Side-chain edits in a minibinder against a tetracycline repressor-like domain

A binder at this site had to cover a helical surface of leucine, valine and alanine while accommodating the charged and polar side chains around it. The target was a tetracycline repressor-like C-terminal domain-containing protein from Streptomyces, and the binder was a 79-residue minibinder. All structures were predicted, and every binding outcome was computed from their interfaces rather than measured.

Target sequence: MARHEADRVIHDQQELSSLTSWAAWYQWRDKVVDRYRAQGTDCPLHAALSQLGTASDAASTVAGELLDQWQQQLAAGIRRMRDGDEIAHALDADREAAALLAGIQGGVLILLTTDRIAHLEAALDLGIAHLRAPGRRDR

Starting binder sequence: QSLEEIYEEIIEILEDAEERLEDDDDDDDDDEAEDRLFNFSYYYPVFRFLSRKLLEIGGEENKEGLKILKKAAKKMFLQ

In the starting model, the binder's second helix ran across the target's L45, V62 and L66, while its third helix lay against P44, A48 and L52. All edits were made in the binder, each variant being built on and compared with the best design so far.

The first variant carried K53R, in the second helix, where the lysine packed against the target's V62 and formed a salt bridge with E65. Predicted binding was stronger, and the edit was kept. Arginine made the same contacts, so its advantage may have come from the longer reach and broader hydrogen bonding of its guanidinium group toward the carboxylate.

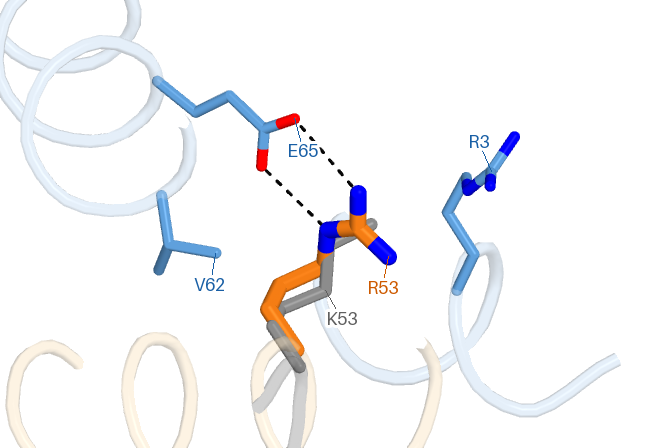
K53R is shown with the target's V62 and E65, with the old side chain in gray, the new one in orange and target residues in blue. In every panel, a dashed line is a polar contact in that particular model; the text goes by what most predictions agree on, which may be fewer bonds.

L54G removed the neighboring side chain, which rested on the target's A59 and V62. This variant was predicted to bind far worse and was dropped. Glycine only grazed V62, the binder shifted, and its N62 lost a hydrogen bond to the target's S56. Both the lost nonpolar packing and glycine's tendency to loosen helices could have contributed.

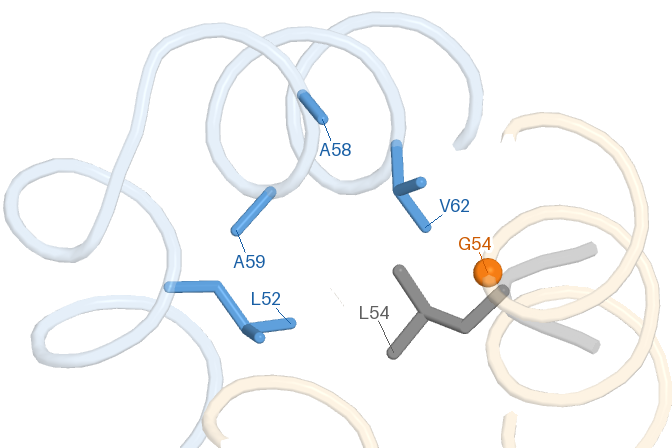
L54G is shown near the target's A58, A59 and V62.

The next variant combined F49L, E56L and E64L. The phenylalanine lay against the target's I10, E65 and L66, whereas E56 had no consistent partner and E64, in the third helix, just reached the target's A55. By the model, this variant was much less likely to bind, and it was discarded. No reliable placement on the target emerged. Loss of the aromatic ring was a plausible cause, but it could not be separated from the exchange of two charges for nonpolar groups.

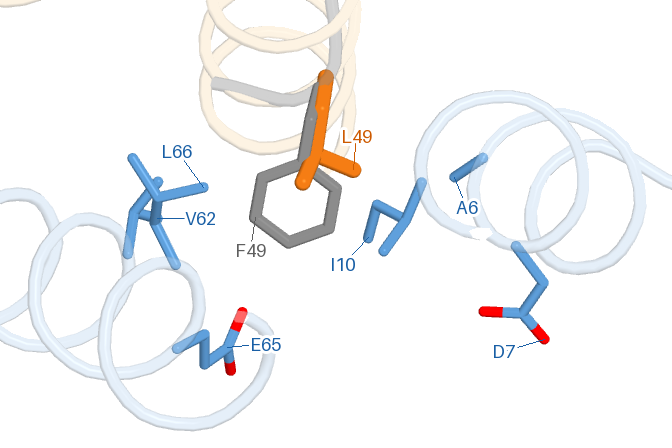
F49L is shown with the target's I10, E65 and L66.

L54Y and E64A were tested together, replacing the leucine on the target's A59 and V62 and the glutamate that brushed A55. Predicted binding was much weaker, and neither edit was retained. Tyrosine kept the leucine's partners and added the target's L52, while A64 made no lasting contact. The binder moved, bringing its Y42 against the target's Y36 but breaking the hydrogen bond from its N62 to the target's S56. The ring may have been too bulky to seat the helix as leucine did, although E64A could also have mattered.

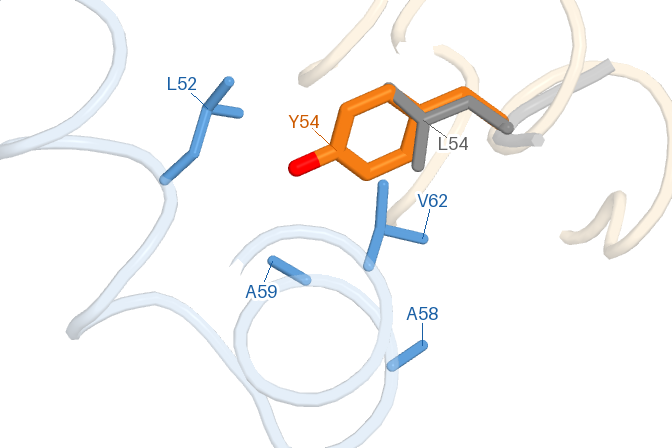
L54Y is shown among the target's L52, A59 and V62.

I57T put a smaller, polar residue in place of an isoleucine that packed on the target's A58. Predicted binding was essentially unchanged, and isoleucine stayed. Threonine gave up A58 and only skimmed V62, suggesting that this contact contributed little.

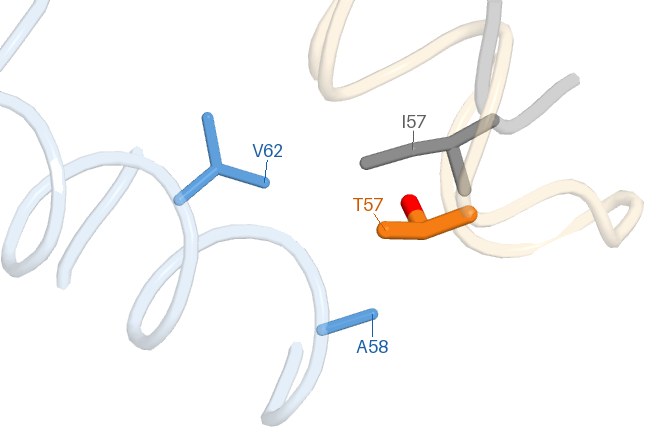
I57T is shown beside the target's A58 and V62.

F47Q and R52I came next, both in the second helix. F47 packed against the target's L45, and R52 had no regular contact with the target. The pair was expected to reduce affinity greatly and was not kept. The model could not position this variant with confidence. An amide would be a poor partner for L45, but the loss of the arginine's charge remained an alternative explanation.

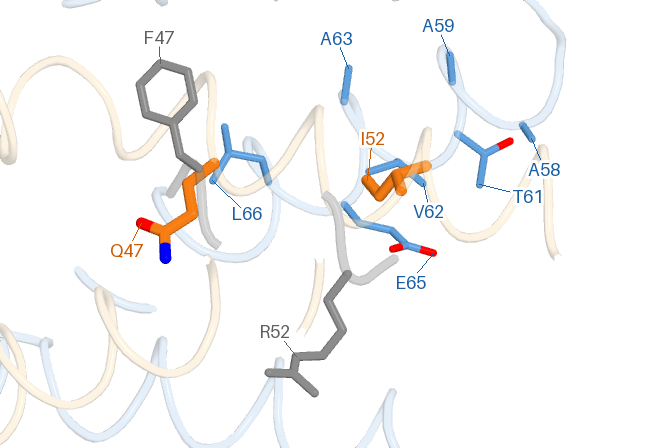
R52I and F47Q are shown on the earlier design's pose, with target residues including V62, E65 and L66.

R53Y replaced the arginine that lay on the target's V62 and paired with E65. The variant was far less likely to bind, by the model, so arginine remained. No dependable bound arrangement was found. Both lysine and arginine had offered E65 a positive charge on a flexible chain, and the neutral, rigid ring probably could not substitute for that.

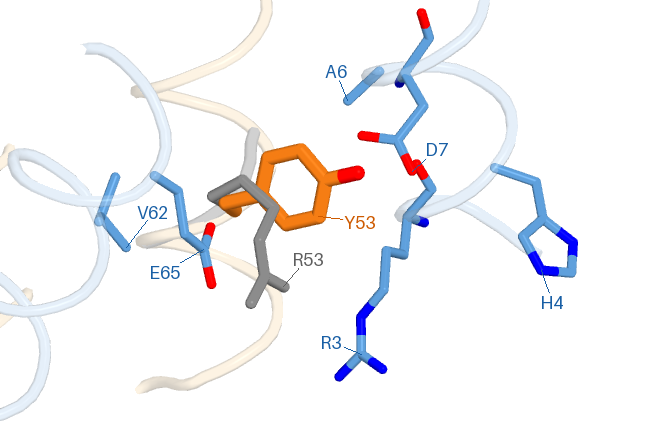
R53Y is overlaid on the earlier design's pose near the target's V62 and E65.

Another variant combined D35R, F49W and M76Q. The binder's D35 had no persistent contact, F49 packed on the target's I10, E65 and L66, and M76, in the third helix, covered P44 and L45. It was predicted to bind better, and all three edits were carried forward. The new arginine lightly touched the target's A38, tryptophan extended the ring's contacts to Q69, and glutamine kept P44 but left L45. The binder's L50 also lost contact with the target's V62. The larger ring or the more positive charge might have helped, but no edit could be credited alone.

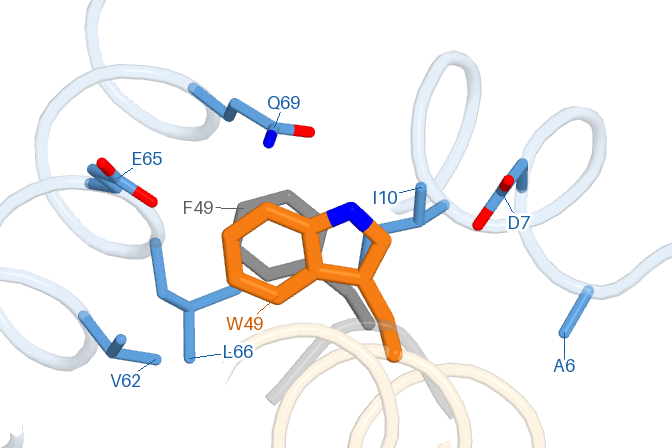
F49W is shown with the target's I10, E65, L66 and Q69.

N39R was then paired with the reversion W49F. The asparagine grazed the target's R35, and the tryptophan lay on I10, E65, L66 and Q69. Predicted binding stayed about level, leaving the best design so far in place. Arginine only brushed the target's A38, phenylalanine kept all of tryptophan's partners, and the binder's L50 regained the target's V62. Unless the edits offset each other, either ring served at position 49, which cast doubt on tryptophan as the source of the preceding gain.

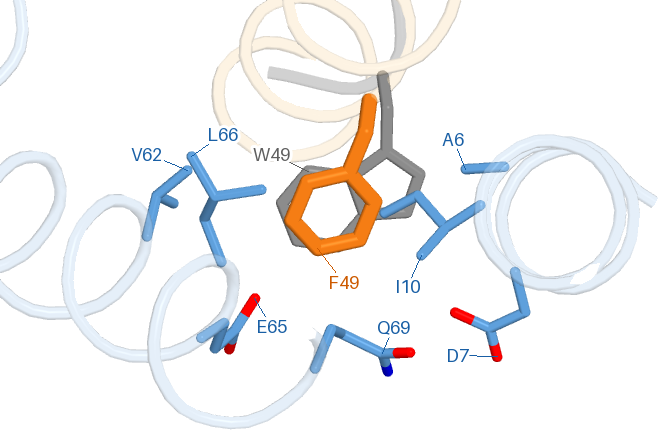
W49F is shown against the target's I10, E65, L66 and Q69.

R48H changed an arginine that packed on the target's A6. The variant was predicted to bind about as well and was not adopted. Histidine retained A6 and added a hydrogen bond to D7, which may have been too exposed to water to bring a net benefit.

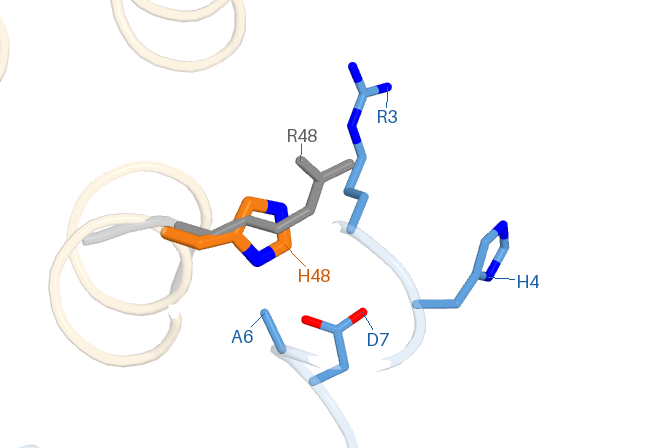
R48H is shown next to the target's A6 and D7.

E15R reversed a charge in the first helix, at a residue with no stable target contact. Expected affinity hardly moved, and glutamate was retained. Arginine found no steady partner either, consistent with a position outside the interface.

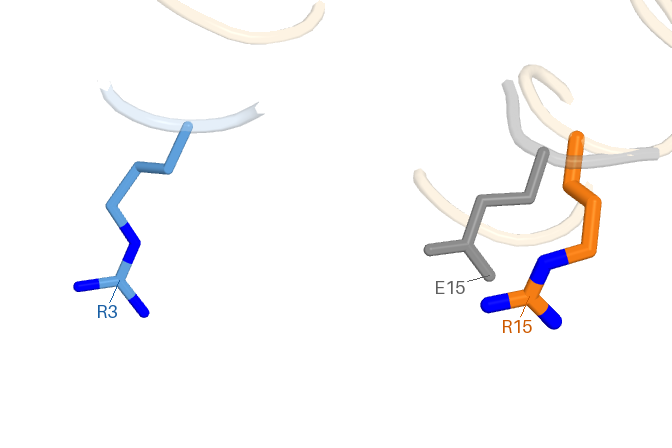
E15R is shown with the target's R3.

Y42F removed the hydroxyl from a tyrosine that packed on the target's Q13 and R35 and had a backbone hydrogen bond with Q13. By the model, binding was about equally likely, and tyrosine stayed. Phenylalanine kept the packing and also reached the target's W70, although the hydrogen bond was no longer seen. The ring appeared sufficient without its hydroxyl.

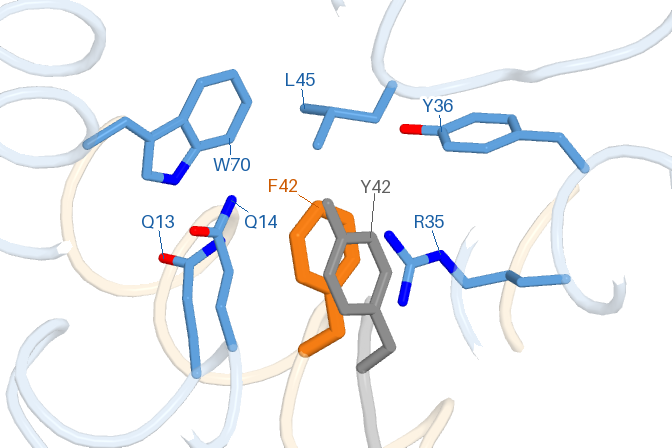
Y42F is shown among the target's Q13, R35 and W70.

Y43V and L54W were introduced together. Y43 lay against the target's R35, Q39 and L45, and L54 against A59 and V62. Predicted binding was far weaker, and both edits were abandoned. The complex had no well-defined predicted arrangement. Valine may have been too short to span the tyrosine's partners, and tryptophan too large for the leucine's place, but their effects were not separated.

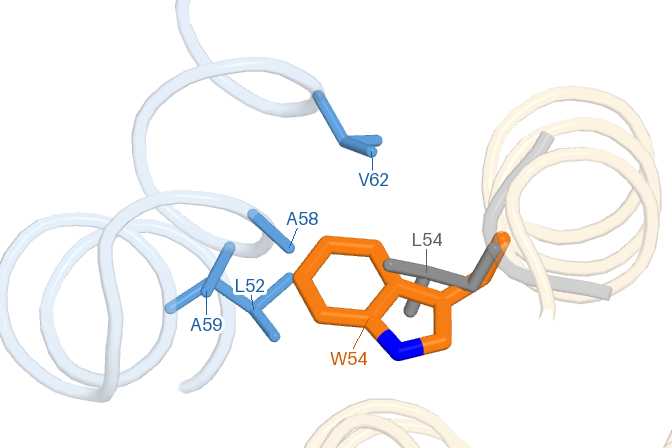
L54W is shown near the target's L52, A59 and V62.

N39L and V46I followed, replacing the asparagine that skimmed the target's R35 and a valine that packed on Q13, L45 and L66. Together they were expected to enhance affinity, and the variant became the best design so far. Leucine packed on the target's A38 and Q39, while isoleucine kept L45 and L66 but not Q13. The binder's F38 gained the target's D34, and W49 lost I10. Added nonpolar surface at either position could have improved the fit, though neither edit was tested alone.

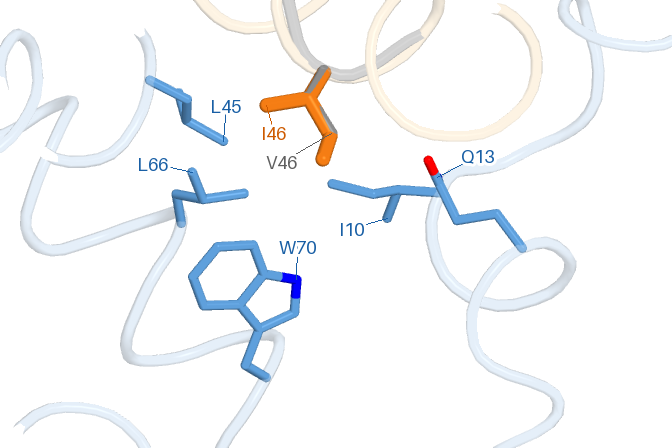
V46I is shown with the target's Q13, L45 and L66.

E18V, E61Q and K75R altered residues that packed on the target's H4, S56 and P44, respectively. Predicted binding remained similar, and the edits were left out. Valine lost H4, glutamine kept S56, and arginine added a salt bridge to D42 while staying on P44. The binder's L39 also reached the target's R35. These gains and losses may have been small or may have cancelled.

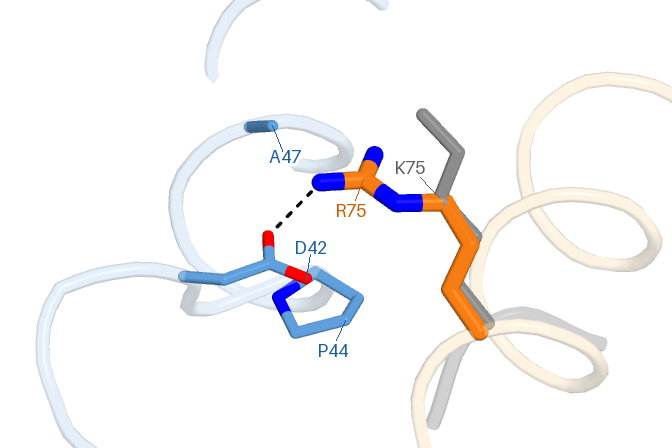
K75R is shown beside the target's D42 and P44.

F47M was combined with R48K. The phenylalanine packed on the target's L45, and the arginine now only brushed D7 and R8. This variant was predicted to bind worse and was set aside. Methionine still touched L45, lysine had no consistent contact, and the binder's P45 picked up the target's V9. Since histidine had been tolerated at position 48, loss of the rigid ring at 47 seemed the likelier cause, although this was not isolated.

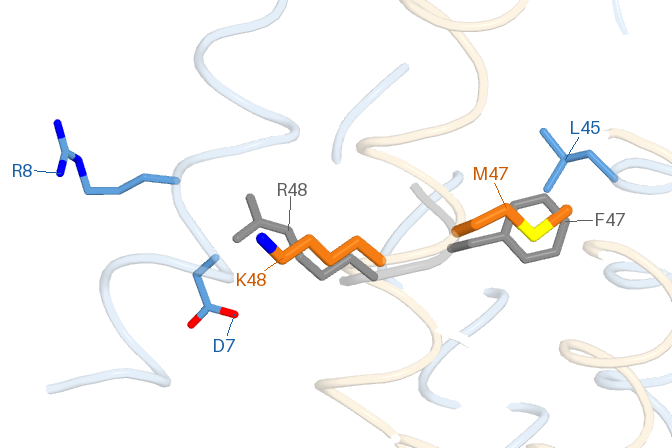
R48K and F47M are shown with the target's D7, R8 and L45.

The best design overall carried D35R, N39L, V46I, F49W, K53R and M76Q. It was predicted to bind far better than the starting design, and its interface was modelled with confidence.

Final binder sequence: QSLEEIYEEIIEILEDAEERLEDDDDDDDDDEAERRLFLFSYYYPIFRWLSRRLLEIGGEENKEGLKILKKAAKKQFLQ

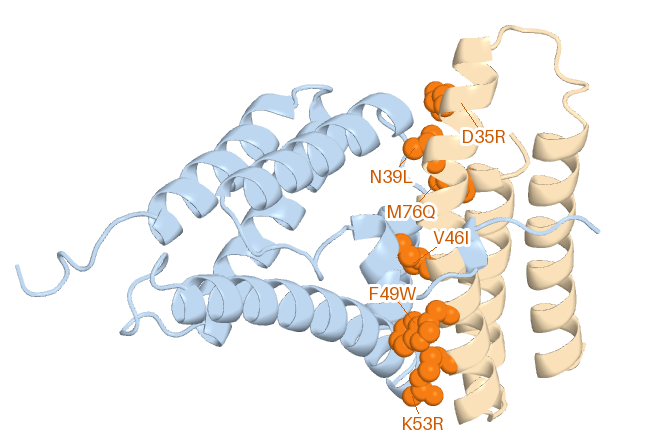
The final complex is shown with the target in pale blue, the binder in pale orange and the side chains that differ from the start as orange spheres.

Against this target, the predictions favored a nonpolar face on the binder's second helix with a positive charge at its edge. The clearest preferences were arginine at binder position 53, paired with the target's E65, and leucine at 54, against A59 and V62. Evidence from combined edits supported aromatic rings at 43 and 47 near the target's L45, phenylalanine or tryptophan at 49 over L66, and leucine at 39 together with isoleucine at 46. The third helix completed the modelled interface, with I68 on the target's A48, Q51 and L52, and A72, K75 and Q76 on P44. Binder positions 15, 42, 48 and 57 tolerated the single edits tried, and an added hydrogen bond or salt bridge did not necessarily strengthen predicted binding. The predictions argued against tyrosine at 53 and glycine at 54 and, less directly, against large rings at 54 or giving up the rings at 43, 47 and 49.